Client: Which surface of the target does this binder cover?

Consultant: It covers a patch where aromatic side chains and exposed backbone lie between acidic loops. The target is an SMI1/KNR4 family protein from Pseudomonadota, and the 63-residue minibinder meets it with its second and third helices and their connecting loop. All structures and effects here are predicted by a model, without experimental testing.

Client: Here is the target sequence: MDLIERIIAKESGVPASPESIRLEEIKLGFPFPPDLKKIYLTVANGGIGPGYKLLGVKGGHTSDEGDSIAELYTLLNSADPEDPELKWPEGLIPFCHWGCAIYSCFDATKEEFPVVWYDPNMRESGEPVELMFSPHKNAFVDWLASWLDGKDLWGDRYTS

And here is the starting binder, our first parent sequence: SYEELLDSLEEEIEQTDDPELRARLEDERDKFLERLSSGRRIGVRKVAASIERFIARWRERRQ

What does R35I+K46S do to the binder?

Consultant: Arg35, in helix 2, contacts target Ile102 and Asn121 and forms a salt bridge with Asp119, close to the like-charged Arg157. Binder Lys46, in helix 3, touches target Pro120. The predicted effect is neutral, so the parent sequence stays. Ile35 meets target Cys100 and Ser46 still touches Pro120, so new packing may offset the lost salt bridge.

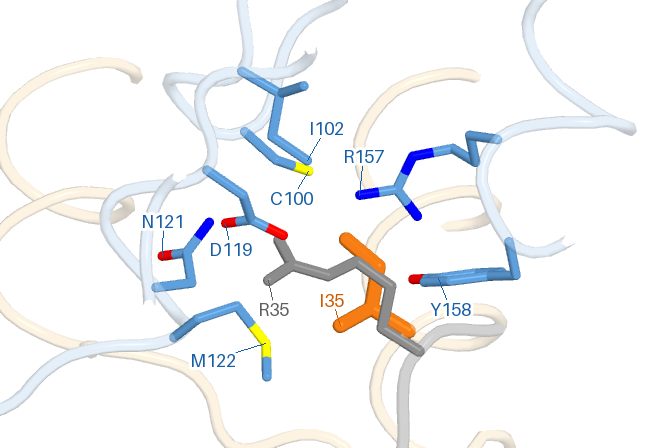
R35I is shown near target Cys100, Asp119 and Arg157, with the old side chain gray, the new one orange and target residues blue. These views use one predicted model apiece and draw its polar contacts as dashes; the text goes by what most predictions agree on, which may be fewer bonds.

Client: What about E28L+R40W?

Consultant: Glu28, in helix 2, lies against target Gly99 and Cys100 and hydrogen-bonds to the latter's backbone. Arg40, in the binder's loop, touches target Met122 and Tyr158. The predicted effect is negative, and the variant cannot be placed reliably. Leucine's side chain cannot make that hydrogen bond, although either substitution could be responsible.

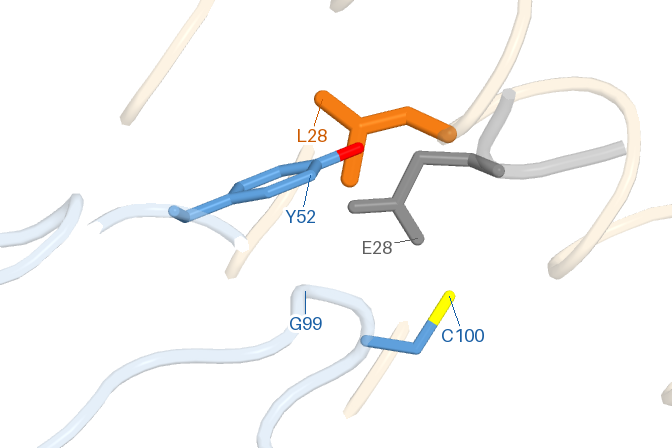
E28L is shown with target Tyr52, Gly99 and Cys100.

Client: And R35I+S38H?

Consultant: Arg35 pairs with target Asp119, while Ser38 in helix 2 has no consistent partner. The predicted effect is positive, and this becomes the parent sequence. Ile35 rests on target Cys100 and His38 on target Tyr158. Since R35I is neutral alongside K46S, the added ring contact plausibly helps, though S38H is not isolated.

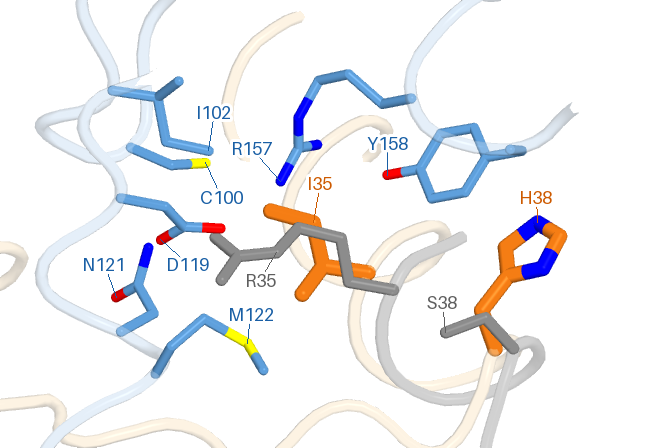
R35I+S38H is shown with target Cys100, Asp119 and Tyr158.

Client: How does K31I+R45Y fare?

Consultant: Lys31 in helix 2 hydrogen-bonds to the backbone of target Trp98, and Arg45 in helix 3 pairs with target Glu82. This variant has a negative predicted effect. Ile31 contacts target Gly99, Cys100 and Trp154, while Tyr45 finds no lasting partner. Nonpolar packing apparently fails to repay the lost polar interactions.

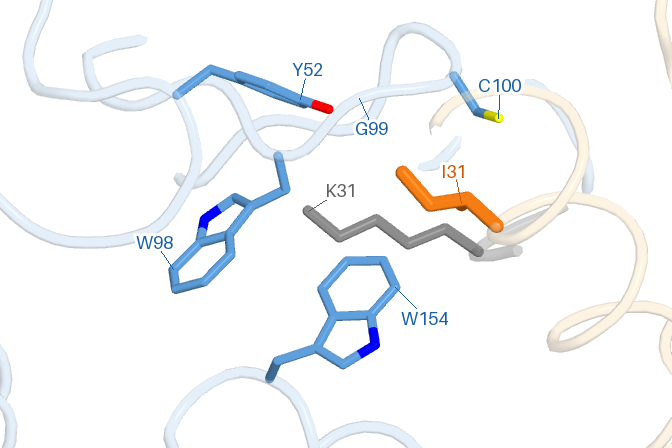
K31I is shown with target Trp98, Gly99, Cys100 and Trp154.

Client: What happens with F54Y+R57V?

Consultant: Both sit in helix 3. Phe54 touches target Asp64, while Arg57 bonds to that residue's backbone and lies along target Glu65 and Gly66. The predicted effect comes out negative. Tyr54 keeps its partner, but Val57 reaches only Glu65. The backbone bond between binder Gly43 and target Asn121 also disappears, which may contribute.

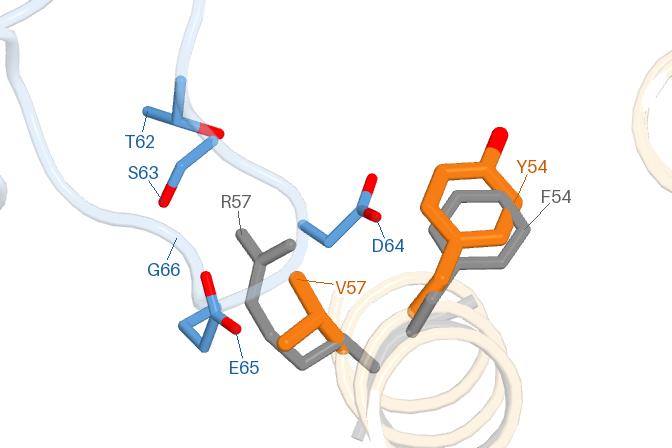
F54Y+R57V is shown with target Asp64, Glu65 and Gly66.

Client: What about reversing a charge with R40D?

Consultant: Arg40 now pairs with target Asp119 and touches Tyr158, near Arg157. The reversal's predicted effect is negative. Asp40 only grazes target Met122, Arg157 and Tyr158. A short acid probably gains too little from Arg157 to replace the salt bridge and packing.

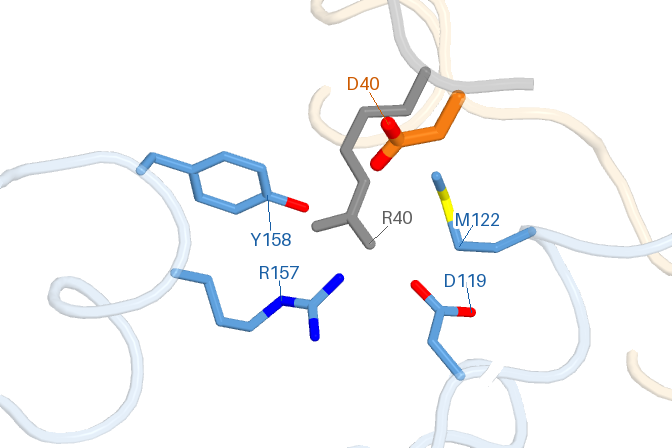
R40D is shown with target Asp119, Met122, Arg157 and Tyr158.

Client: And K31V alone?

Consultant: Lys31 donates a hydrogen bond to the backbone of target Trp98. The predicted effect is strongly negative, with no dependable binding arrangement. Valine lacks both the reach and the amino group, and its branching suits helices poorly, all plausible costs.

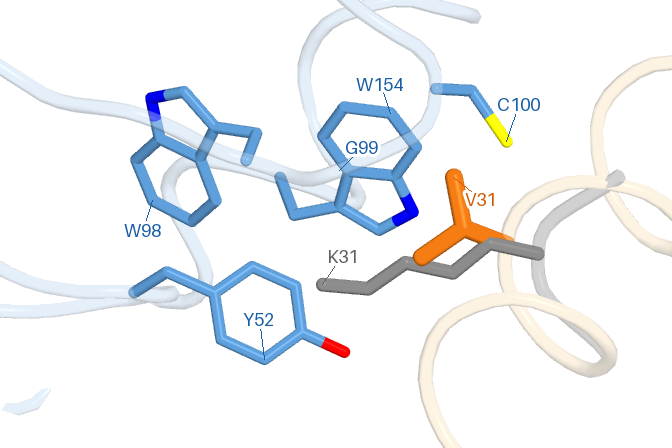
K31V is shown with target Tyr52, Trp98 and Trp154.

Client: What does R41M+F54V do?

Consultant: Arg41, in the binder's loop, bonds to the backbone of target Met122 and pairs with Glu127. Binder Phe54 touches target Asp64. The predicted effect is neutral, leaving the parent sequence unchanged. Met41 contacts target Asn121, and Val54 stays on Asp64. Binder Ile42 gains a backbone bond to Asn121 and contacts with target Met122 and Glu124, perhaps compensating.

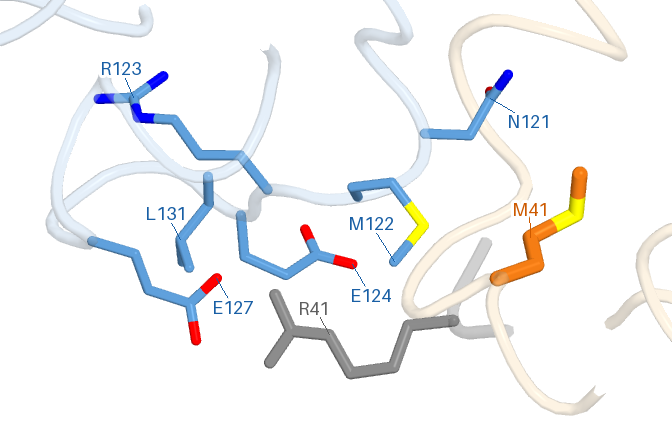
R41M is shown with target Asn121, Met122 and Glu127.

Client: How about F32W+R57A?

Consultant: Phe32 in helix 2 rests on target Cys100, and Arg57 runs along target Asp64 to Gly66. Here the predicted effect is strongly positive, and both substitutions carry forward. Trp32 spans target Cys100 and Asn121, while Ala57 touches target Glu65. The backbones of binder Val44 and Arg45 gain hydrogen bonds to target Glu124, and binder Lys46 pairs with target Asp83. The larger ring and helix-friendly alanine may seat helix 3 better, but their contributions cannot be separated.

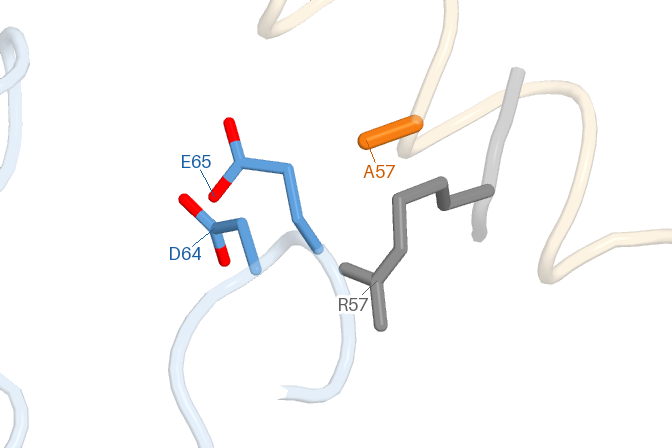
R57A is shown with target Asp64 and Glu65, with the old binder overlaid on the new pose.

Client: What follows from H38Y?

Consultant: His38 lies against target Tyr158. The substitution has a strongly negative predicted effect. Tyr38 keeps that contact, but the binder shifts, losing the backbone bonds from Gly43 to target Asn121 and from Val44 to target Glu124. The larger ring may not fit without displacing its neighbors.

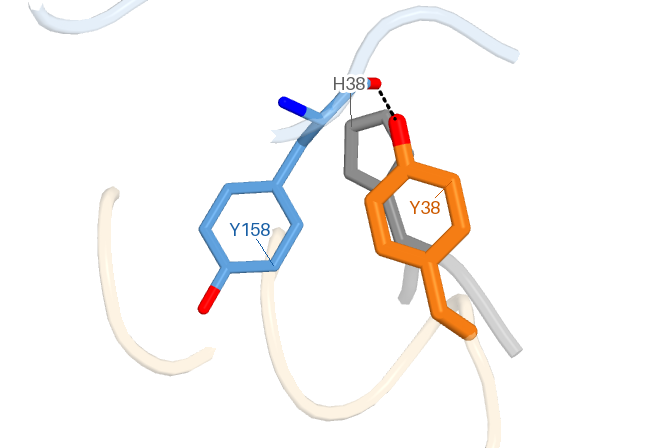
H38Y is shown with target Tyr158.

Client: And K46N+S50D?

Consultant: Lys46 pairs with target Asp83 and touches Glu124, near Arg123. Binder Ser50, also in helix 3, hydrogen-bonds to target Asn121. Overall the predicted effect is neutral, and the pair is not kept. The binder moves: Asn46 bonds to Asn121 and Asp50 to target Tyr52, both touching target Cys100. Binder Arg24 and Asp27 lose interactions with Tyr52, suggesting an even trade.

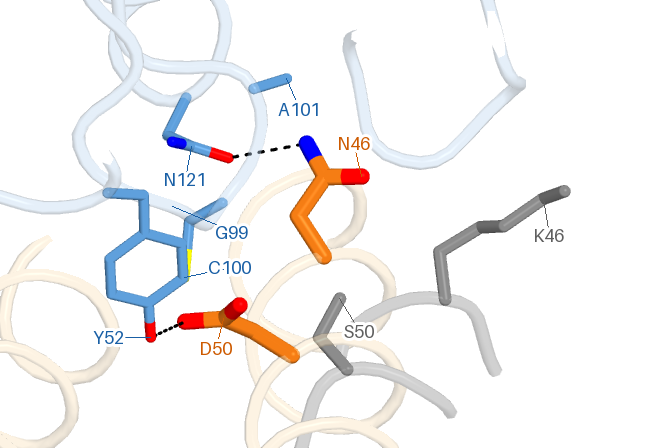
K46N+S50D is shown with target Tyr52, Cys100 and Asn121, with the old binder overlaid on the new pose.

Client: What about H38K?

Consultant: Again, the histidine's partner is target Tyr158. The predicted effect is strongly negative. Lys38 still touches it, but binder Glu34 no longer does, and binder Lys46 leaves target Glu124. A flexible, charged chain seems a poor replacement for a compact ring.

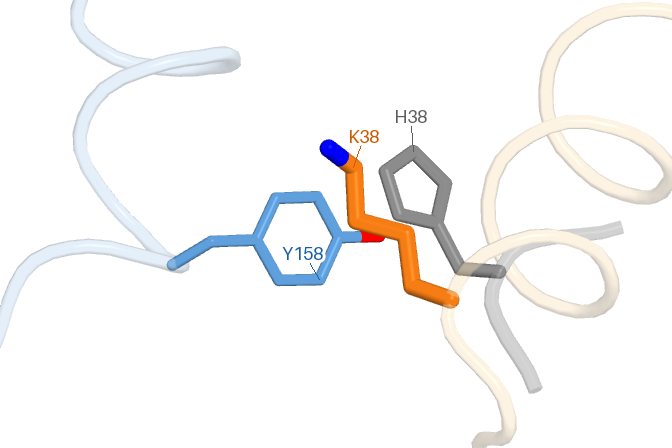
H38K is shown with target Tyr158.

Client: How does K31Y fare?

Consultant: Lys31 bonds to the backbone of target Trp98 and now also leans on Trp154. Replacing it gives a strongly negative predicted effect. Tyr31 contacts target Tyr52 and Cys100 instead, and binder Glu34 loses its hydrogen bond to Trp154. As with isoleucine and valine, the likely problem is losing lysine's slender reach to the backbone.

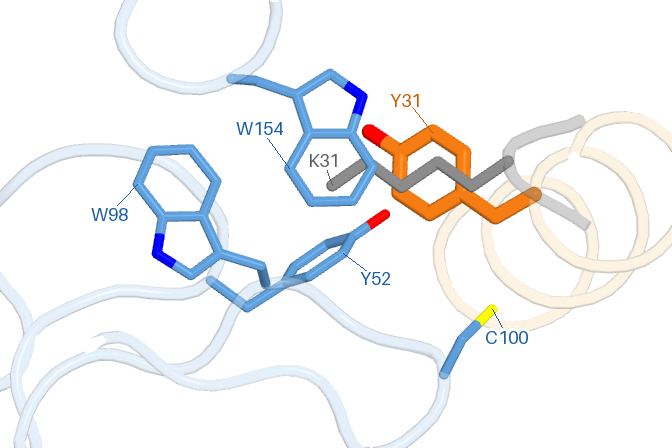
K31Y is shown with target Tyr52, Trp98, Cys100 and Trp154.

Client: And R41I+F54Y?

Consultant: Arg41 engages target Met122 and Glu127, and Phe54 meets target Asp64. For this pair, the predicted effect is strongly negative. Ile41 merely brushes target Asn121, while Tyr54 remains on Asp64. Binder Val44 also loses its bond to target Glu124, so the loop region may loosen without the compensation seen in the methionine variant.

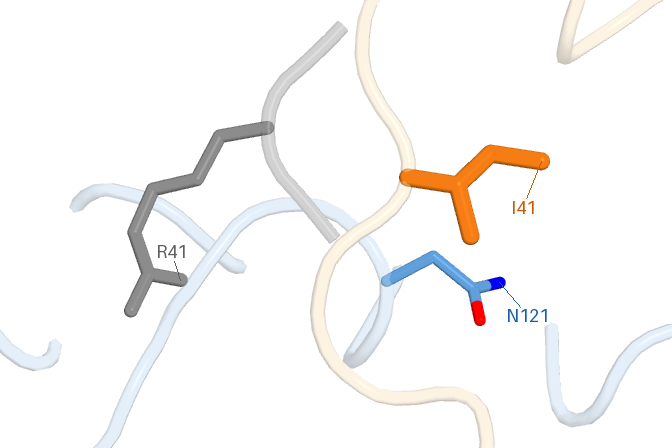
R41I is shown with target Asn121, with the old binder overlaid on the new pose.

Client: What does I42L do?

Consultant: Ile42, in the binder's loop, has only marginal contact with target Asn121. The predicted effect is positive, making this the parent sequence. Leu42 skims target Asn121 and Met122, binder Ala57 gains contact with target Asp64, and binder Glu28 no longer sits close to that acid. Reduced repulsion may help, but leucine's own contacts do not explain the gain.

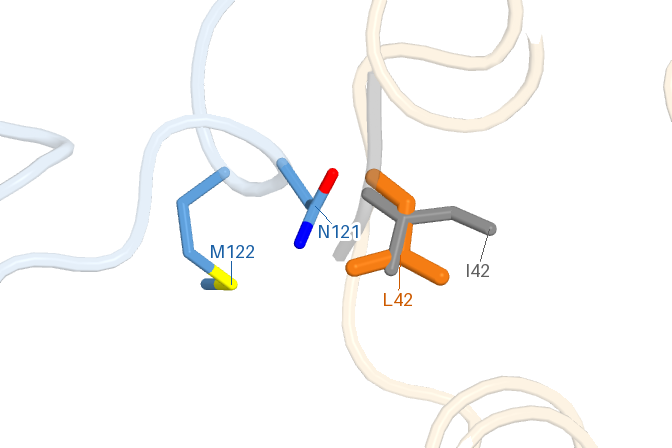
I42L is shown with target Asn121 and Met122.

Client: What about E28T+H38W?

Consultant: Glu28 bonds to the backbone of target Cys100, and His38 touches target Tyr158. The predicted effect is strongly negative, and no trustworthy placement emerges. Threonine may be too short and tryptophan too bulky, consistent with earlier variants at both positions.

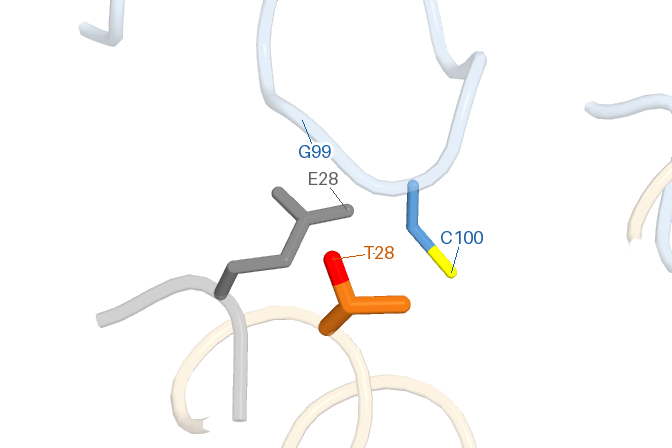
E28T is shown with target Gly99 and Cys100.

Client: And R41K+F54L?

Consultant: Arg41 links target Met122 and Glu127, while Phe54 rests on target Asp64. Together the substitutions have a strongly negative predicted effect. Lys41 keeps the salt bridge but not the backbone bond. Leu54 still touches Asp64, though binder Arg61 loses its salt bridge there. Either loss could matter, but the neutral R41M+F54V variant argues against calling either original residue indispensable.

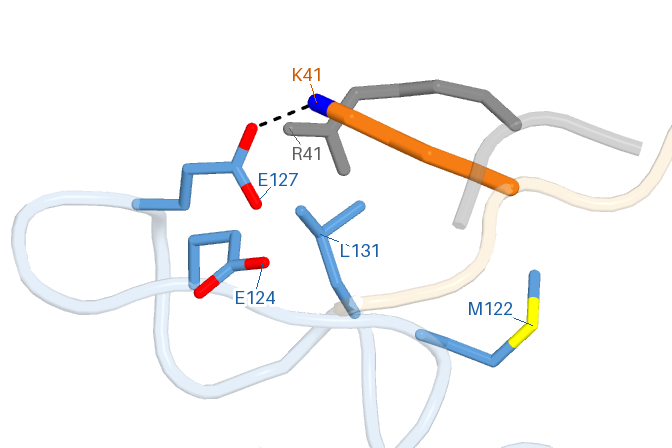
R41K is shown with target Met122, Glu124 and Glu127.

Client: What happens with K46L+R53A?

Consultant: Lys46 engages target Asp83 and Glu124, while Arg53 in helix 3 hardly reaches target Glu65. The predicted effect is strongly negative. Leu46 meets target Pro120, and Ala53 touches Glu65. Binder Val44 and Arg45 lose their backbone bonds to Glu124, and binder Gly43 bonds differently to target Asn121. That disruption may matter more than the lost charge, since the Asn46 variant is tolerated.

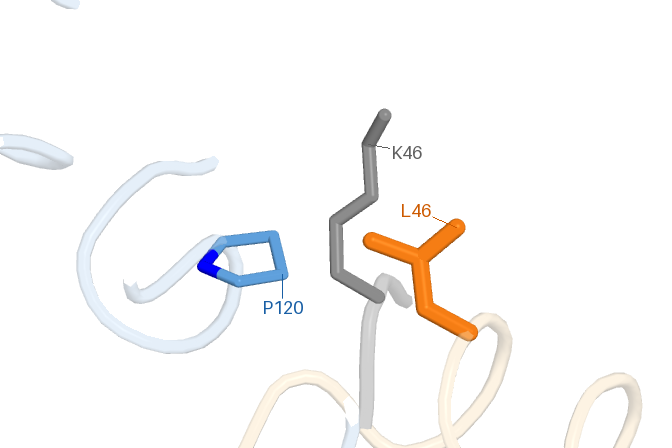
K46L is shown with target Pro120, with the old binder overlaid on the new pose.

Client: Which design comes out best overall?

Consultant: It carries F32W+R35I+S38H+I42L+R57A. Relative to the start, the predicted effect is strongly positive, and the interface is modelled with confidence.

Its sequence is: SYEELLDSLEEEIEQTDDPELRARLEDERDKWLEILSHGRRLGVRKVAASIERFIAAWRERRQ

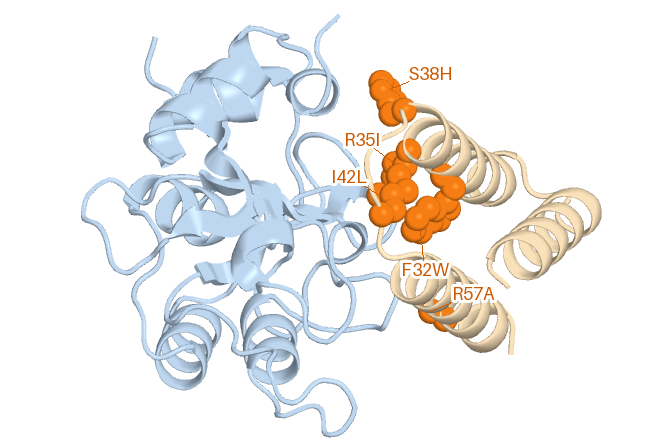
The final complex shows the target in pale blue and the binder in pale orange, with side chains that differ from the start as orange spheres.

Client: So what does this target want from a binder?

Consultant: In helix 2, the predictions favor long polar side chains that reach target backbone: Glu28 for target Cys100 and Lys31 for target Trp98. Around them, binder Arg24 and Asp27 meet target Tyr52, and Glu34 bonds to target Trp154. They also favor hydrophobic Trp32 and Ile35 over Cys100, though each arrives in a pair, and compact His38 against target Tyr158.

Further along, the favored arrangement has binder Arg41 reaching target Met122 and Glu127, leucine at binder position 42, and the backbone of positions 43 to 45 bonded to target Asn121 and Glu124. Binder Lys46 and Arg61 complement target Asp83 and Asp64, while alanine suffices at 57.

The predictions disfavor hydrophobic replacements for Lys31, larger rings or lysine at 38, aspartate at 40 and, on paired evidence only, replacing Glu28. Extra packing rarely appears to repay a lost hydrogen bond to the target's backbone at these helix 2 anchors.